Substitutions in a nanobody designed against a bacterial BrnT family toxin

The starting design is a 120-residue nanobody that sits against its target, a bacterial BrnT family toxin, mainly through CDR2 and CDR3. All structures here are modeled, and every effect on binding is a prediction drawn from them rather than a measurement.

Target sequence: MDDGSFQWDGDKAARNVAVHGITFETARSVFRDPFALEWTDTREAYGEERYVILGMVENRLLYVVYTLRGEAIRIISARGAEPQERRRYHDDNA

Starting nanobody sequence: QVQLVESGGALVQPGGSLRLSCAASGFTFRVSAMSWYRQAPGKEREWVAAIRTILGFTSYEDSVKGRFTISRDDARNTVYLQMNSLKPEDTAVYYCARRDAGYDTTYDYWGQGTQVTVSS

The two are predicted to dock like this:
């Protein structure tokens, strides 16, 4: 999928729903959370810079991995936040 | 060194308009969002509006939706808050804020504020 602002691999999006129950369509709304936390994802060498955004979508806190392609955001994965990530989000925004 | 300087605060009559500016300098990290906050006397600081650098997404606190508009001029590293239909309840010191994404930590930077007074 590519609409000029967001893009993603359709097979990865389908696998993300199968594994995490979260669509990339839902995940794109994480960028509307003005209180979201962001950092560089350094867990693995990816050959490109990857970023994490931890933010609220409706009533769910999501952990979304993305990269930049020009001016577009490419979503790579999306999952619900783990308890430690939830604590960080609330502590950093207290 | 990141510096944020607000300007444009003034005394205005109810129903009036005002434009605040936040000049930013000293960027050494990727900017993810710029926000406006306000603090009325005797109250806690409250969030007003935000604009995300990527995609230009804007968000507003419910009481200002339709009246306030946040925007940016990337060439001048400046964020604006256009305030229309001002009410006495909008009286506050307005602060601009920036959130930097570091390696494993989050930093918030604040300006010194600009006073907005809405009074007949």
């Amino acid at each position: 999928m590519d609409d000029g602002s967001f893009q993603w691999d359709g097979d990865k999006a389908a696998r993300n729903v199968a594994v995490h129950g979260i669509t990339f369509e839902t995940a794109r709304s994480v960028f509307r959370d003005p209180f979201a936390l962001e950092w560089t994802d350094t867990r693995e060498a990816y050959g490109e810079e990857r970023y994490v955004i931890l933010g609220m979508v409706e009533n769910r806190l999501l952990y979304v991995v993305y990269t930049l392609r020009g001016e577009a955001i490419r979503i790579i994965s999306a999952r619900g936040a783990e308890p430690q990530e939830r604590r960080r989000y609330h502590d950093d925004n207290a | 060194q990141v510096q944020l300087v607000e300007s444009g605060g003034a005394l205005v009559q109810p129903g009036g308009s005002l434009r605040l500016s936040c000049a930013a300098s000293g960027f050494t990290f990727r900017v993810s969002a710029m926000s406006w906050y306000r603090q009325a006397p005797g109250k806690e600081r409250e969030w007003v509006a935000a604009i995300r650098t990527i995609l230009g997404f804007t968000s507003y606190e419910d009481s200002v939706k339709g009246r306030f508009t946040i925007s940016r001029d990337d060439a001048r590293n400046t964020v604006y808050l256009q305030m229309n239909s001002l009410k006495p309840e909008d009286t506050a010191v307005y602060y601009c804020a920036r959130r930097d994404a570091g390696y494993d930590t989050t930093y918030d930077y604040w300006g010194q504020g600009t006073q907005v007074t809405v009074s007949s």

Numbering is sequential along each chain, without an antibody scheme, and residues belong to the nanobody unless marked as the target's. In CDR2, R52 forms a salt bridge with target E38, hydrogen-bonds to the backbone of target F31 and D33, and lies against target F31. I54, L55 and F57 cover a largely hydrophobic surface comprising target F6, F31, R32, L68 and I73. S59 rests on target P34, and framework W47 on target P34 and F35. In CDR3, R99 and T106 hydrogen-bond to target N93 and R88, respectively. Each design is built from and compared with the parent sequence, meaning the best one so far.

For R52F in CDR2, the computed result is weaker binding. The variant cannot be placed reliably on the target. Phenylalanine can supply neither the charge that pairs with target E38 nor the hydrogen bonds to the target backbone, which probably accounts for the loss.

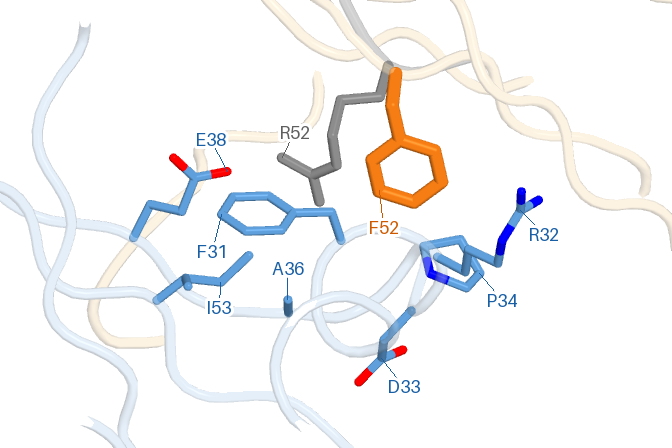
R52F overlaid on the parent pose near target F31, D33 and E38, with the old side chain in gray, the new one in orange and target residues in blue. In every panel, a dashed line is a polar contact in that particular model; the text follows the consensus of the predictions, so the two can differ.

Checked in silico, R52L/A101N/D104E looks like a downgrade. Its binding mode is uncertain. Leucine also removes the polar interactions of R52, while in CDR3 the original A101 only grazes target E38 and W39, and D104 target R88. Loss of the arginine is a plausible cause, but is not isolated here.

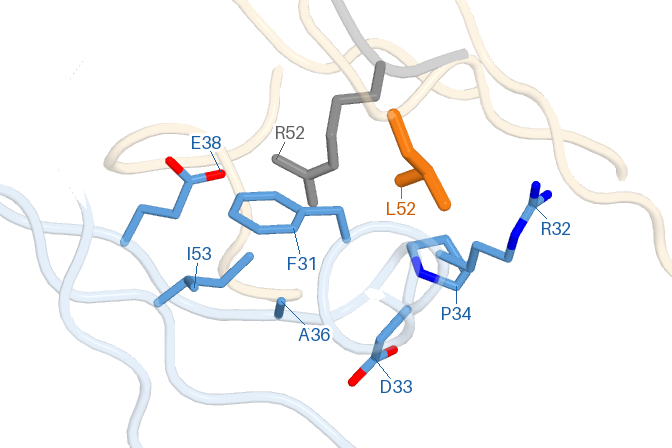
R52L overlaid on the parent pose near target F31, D33 and E38.

S32P in CDR1 leaves the predicted hold on the target looser. Serine makes glancing contact with target E38, and no dependable pose emerges with proline. Proline restricts the backbone and lacks an amide hydrogen, so it may distort the loop.

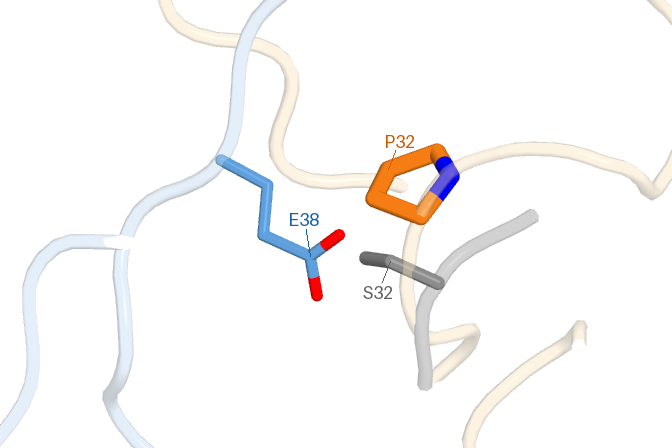
S32P beside target E38.

Computation gives weaker binding for S59R in CDR2. The small serine fits against target P34, whereas the arginine variant has no well-defined placement. A long cationic side chain may be hard to accommodate beside that proline and target R32.

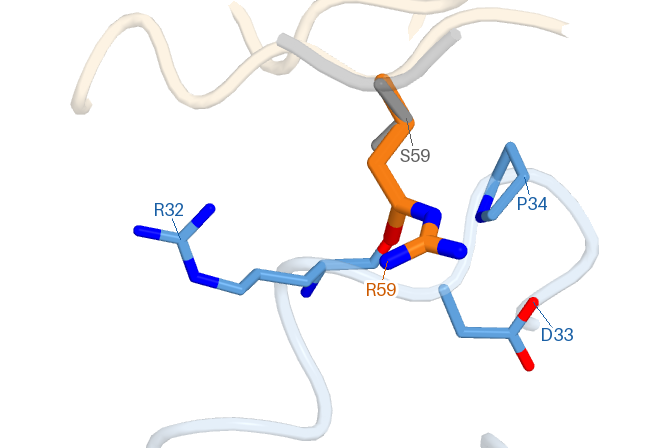
S59R with target R32, D33 and P34.

In silico, S59D/A101E/T106K appears to be a step down. It puts charges where the parent meets target P34, brushes target E38 and W39, and hydrogen-bonds to target R88. Repulsion between E101 and target E38, or K106 and target R88, is possible, although the pose is too uncertain to tell.

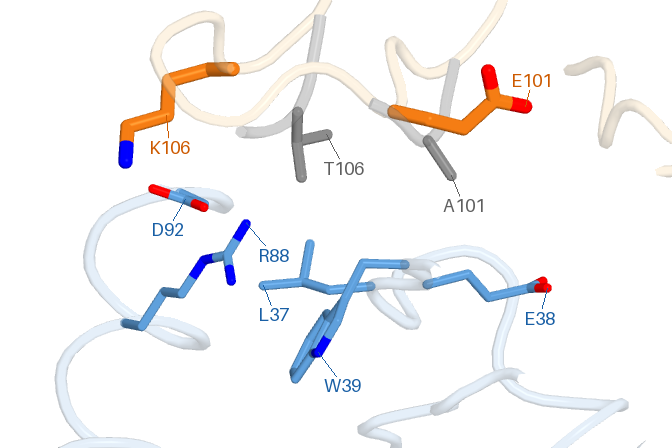
A101E and T106K overlaid on the parent pose near target E38, W39 and R88.

V31T/L55G/T105G, spanning all three CDRs, loosens the modeled grip. No trustworthy complex results. In the parent, V31 has no persistent contact and T105 only skims target R88, but L55 lies against target F6 and I73. Glycine removes that hydrophobic side chain, and both new glycines may make their loops more flexible.

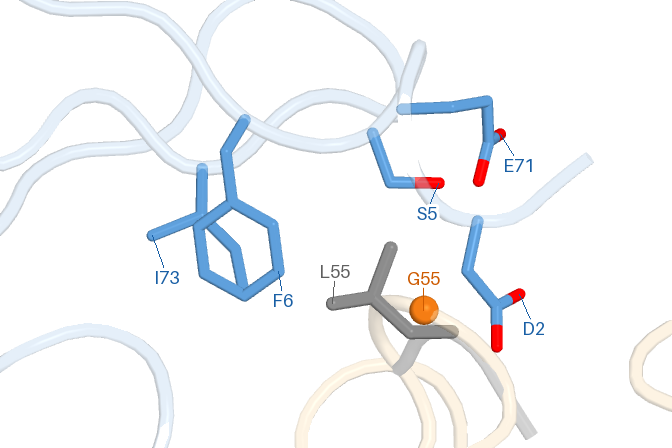
L55G with target F6 and I73.

For I54L in CDR2, computed binding is essentially unaltered. Leucine covers target L68 and I73 as isoleucine does, and A50 gains contact with target P34. This patch seems to accept either aliphatic isomer, and the parent sequence keeps I54.

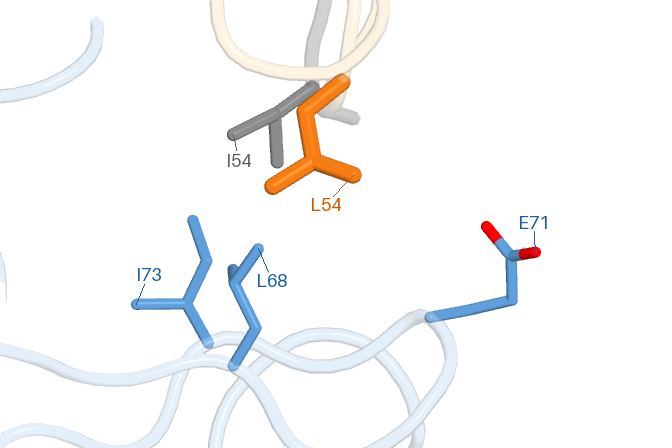
I54L with target L68, E71 and I73.

Checked in silico, S32F in CDR1 looks like a large upgrade. Where serine scarcely reaches target E38, phenylalanine packs against target E38, W39 and Y51. V31 also meets target Y51, the A33 backbone hydrogen-bonds to target E38, and A50 contacts target P34. R52 loses its bond to the target D33 backbone, and F57 its contact with target F31. The ring probably fills open space over the target's strands and helps seat CDR1, outweighing those losses. S32F is carried forward into the parent sequence.

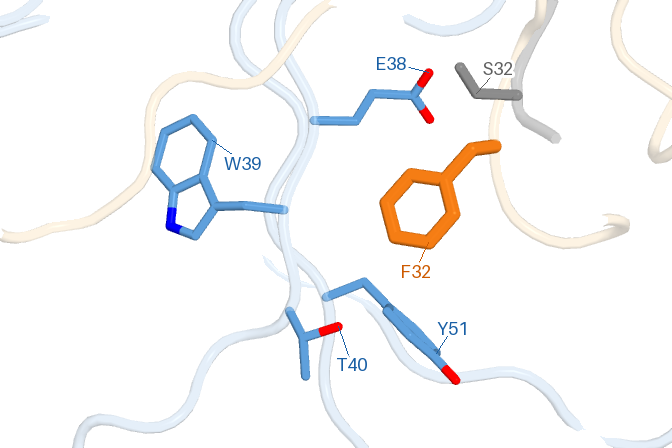
S32F with target E38, W39, T40 and Y51.

A33D/D100E/Y103E leaves the predicted hold far looser. In the parent, A33 of CDR1 bonds through its backbone to target E38, while in CDR3, D100 skirts target L37, E38 and W39, and Y103 rests on target W39, D41 and R43. The variant's orientation is unresolved, but added negative charge near target E38 and D41 is likely to be unfavorable.

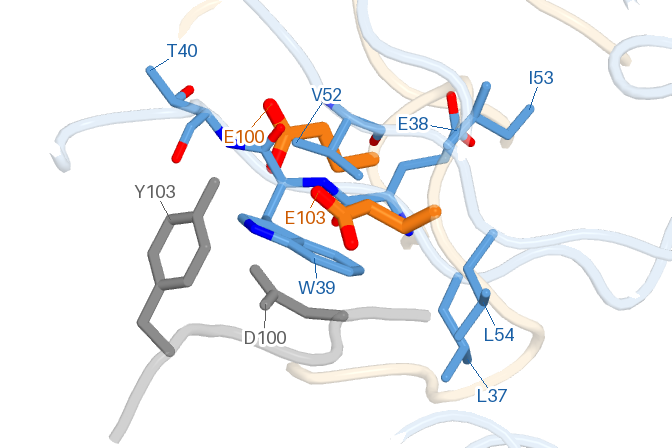
D100E and Y103E overlaid on the parent pose near target L37, E38 and W39.

Weaker binding is computed for L55V in CDR2. Leucine spans target F6, F31 and I73, whereas valine keeps the aromatic partners but no longer reaches target I73. The shorter side chain presumably buries less of this hydrophobic patch.

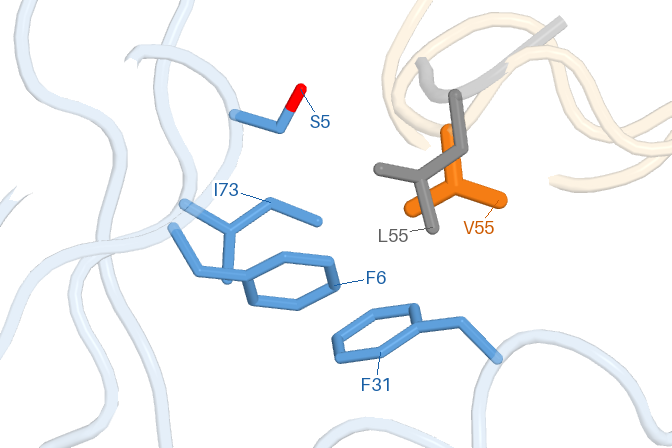
L55V with target F6, F31 and I73.

Assessed in silico, Y103E alone looks like a downgrade. This CDR3 position trades its packing against target W39, D41 and R43 for a backbone hydrogen bond to target R88. That bond apparently does not replace the broad surface of the tyrosine ring.

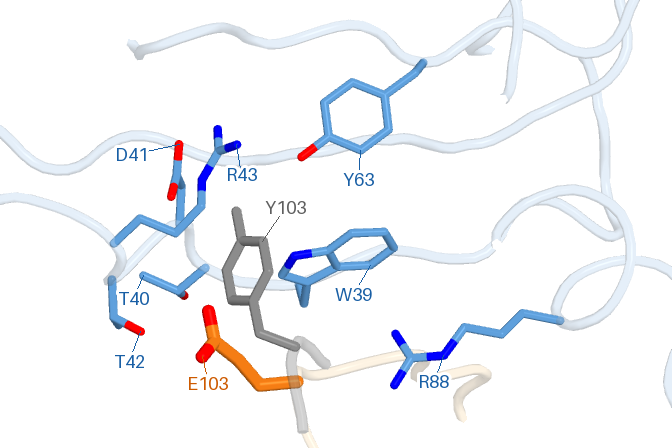
Y103E with target W39, D41, R43 and R88.

M34I/L55V/T106S leaves the predicted hold tighter. Position 34 in CDR1 has no lasting target contact before or after, V55 again touches target F6 and F31 without I73, and S106 in CDR3 gives up a marginal contact with target R88. Elsewhere, R52 regains its hydrogen bond to the target D33 backbone, and R99 adds one to the backbone of target Y89. Because L55V alone is unfavorable, the gain seems to need one or both of its companions, perhaps through subtle repositioning of the loops. All three substitutions enter the parent sequence.

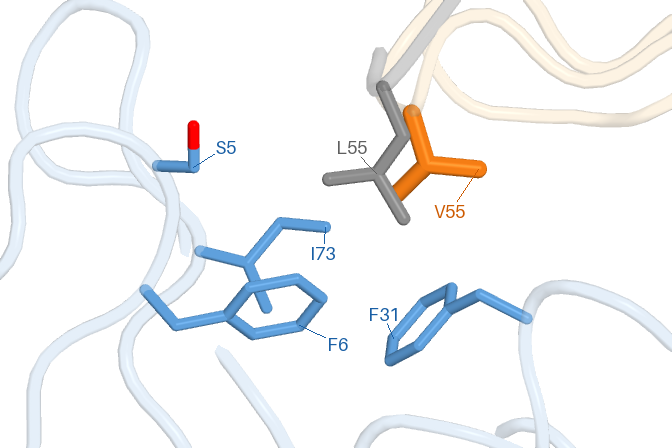
L55V, as part of M34I/L55V/T106S, with target F6, F31 and I73.

For F29V in CDR1, the computed result is much weaker binding. Neither side chain steadily engages the target, yet R99 loses its packing with target F35, and D108 with target A94. Phenylalanine at this position commonly anchors CDR1 in the nanobody core, so a smaller residue may disturb the interface indirectly.

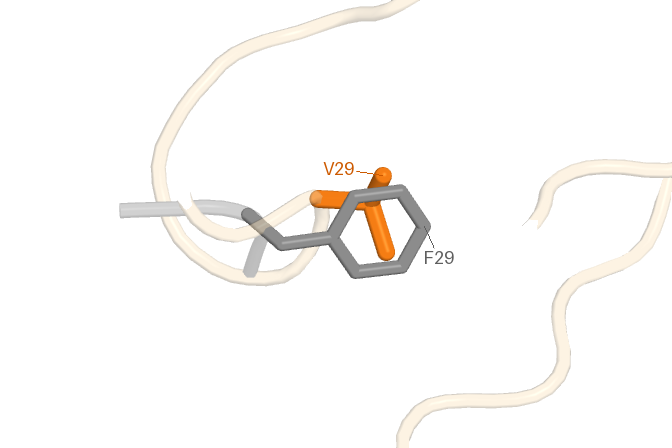
F29V, with no target residue near enough to be drawn.

In silico, T28S/F29V/Y103E appears to be a major step down. Position 28 in CDR1 loses a faint contact with target Y51, and position 29 remains off the interface. Y103 only brushes target W39, Y63 and R88 in this parent; E103 packs against the first, hydrogen-bonds to the second and bonds through its backbone to the third. R52 gains contact with target I53, and R99 and S106 bond to target D92. However, W47 and A50 leave target P34, and R99 loses its bond to the target F35 backbone. The new contacts do not rescue the design, and F29V could by itself explain the decline.

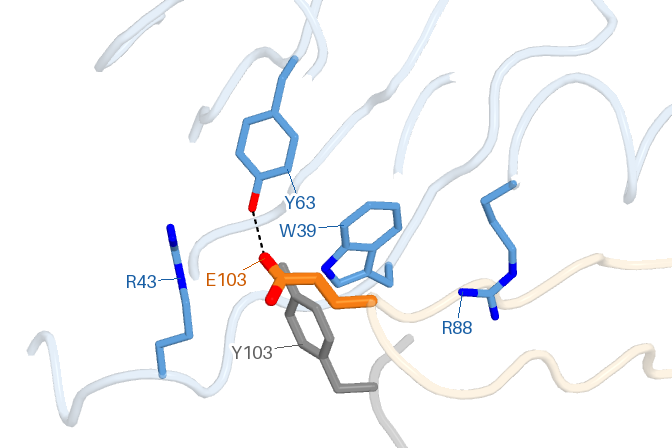
Y103E, as part of T28S/F29V/Y103E, with target W39, Y63 and R88.

R30K/V55K/F57T makes the modeled grip much looser. In the parent, R30 of CDR1 bonds to the target G70 backbone and pairs with target E71, while in CDR2, V55 contacts target F6 and F31, and F57 covers target R32 and P34. The variant's own contacts cannot be assigned with confidence. A charge on the hydrophobic patch and the loss of the guanidinium group and aromatic ring could all contribute.

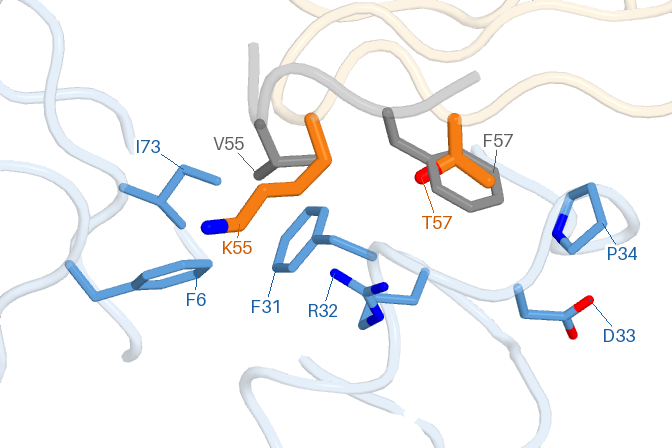
V55K and F57T with target F6, F31, R32 and P34.

Computation gives far weaker binding for I34T/V55G/Y103E. Position 34 still makes no steady contact, glycine abandons target F6 and F31, and E103 exchanges the light contacts of tyrosine for a backbone bond to target R88. The nanobody shifts, with F57 moving onto target F6 and F31, while CDR1 loses the links from R30, V31 and A33 to target G70, Y51 and E38, respectively. F57 may be filling the vacated space at the expense of CDR1, although the substitutions cannot be separated.

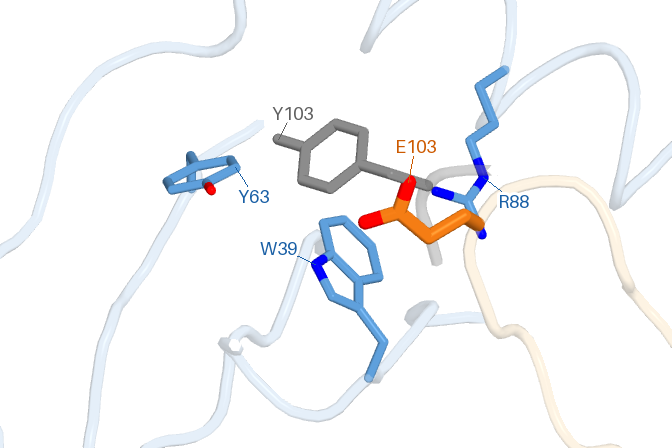
Y103E, as part of I34T/V55G/Y103E, with target W39, Y63 and R88.

Checked in silico, S59I in CDR2 looks like a large downgrade. Isoleucine contacts target P34 as serine does. Y103 gains packing with target W39 and S106 a bond to target R88, but R99 loses its packing with target F35 and its bond to the target Y89 backbone, and D108 parts from target A94. The local contact does not explain the result; the added bulk may alter how CDR3 is seated.

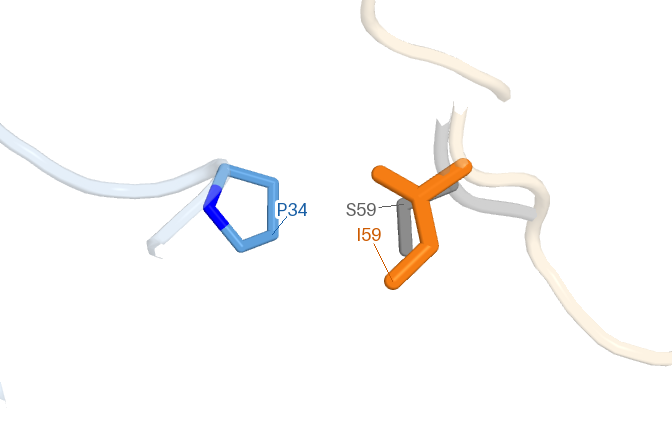
S59I beside target P34.

The best design overall is S32F/M34I/L55V/T106S. It is predicted to bind far better than the starting design, and its interface is modeled with confidence.

Final nanobody sequence: QVQLVESGGALVQPGGSLRLSCAASGFTFRVFAISWYRQAPGKEREWVAAIRTIVGFTSYEDSVKGRFTISRDDARNTVYLQMNSLKPEDTAVYYCARRDAGYDTSYDYWGQGTQVTVSS

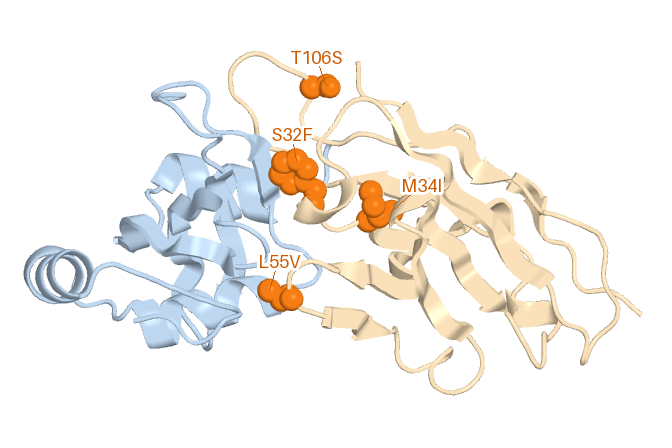
The whole final complex, with the target in pale blue, the nanobody in pale orange and the S32F/M34I/L55V/T106S side chains as orange spheres.

The predictions favor a binder that follows the target from F31 through W39, combining hydrophobic packing with hydrogen bonds to exposed backbone. The clearest single gain comes from phenylalanine at position 32, against target E38, W39 and Y51, flanked by V31 and the A33 backbone. Arginines supply much of the polar network: R52 to target E38 and the backbone of target F31 and D33, R99 to the backbone of target F35, E38 and Y89, and R30 to target G70 and E71. Aliphatic residues suit positions 54 and 55, with isoleucine and leucine comparable at 54 and valine favored at 55 only in the company of M34I/T106S. Around target P34, the preferred design retains W47, A50, F57 and a small serine at 59.

The predictions argue against replacing R52 with a hydrophobic residue, placing proline at 32, enlarging S59, exchanging Y103 for glutamate, or shrinking F29, even though it makes no steady target contact. Glycine or lysine at 55 and added acidic residues near target E38 also appear unfavorable, although that evidence comes only from combined substitutions.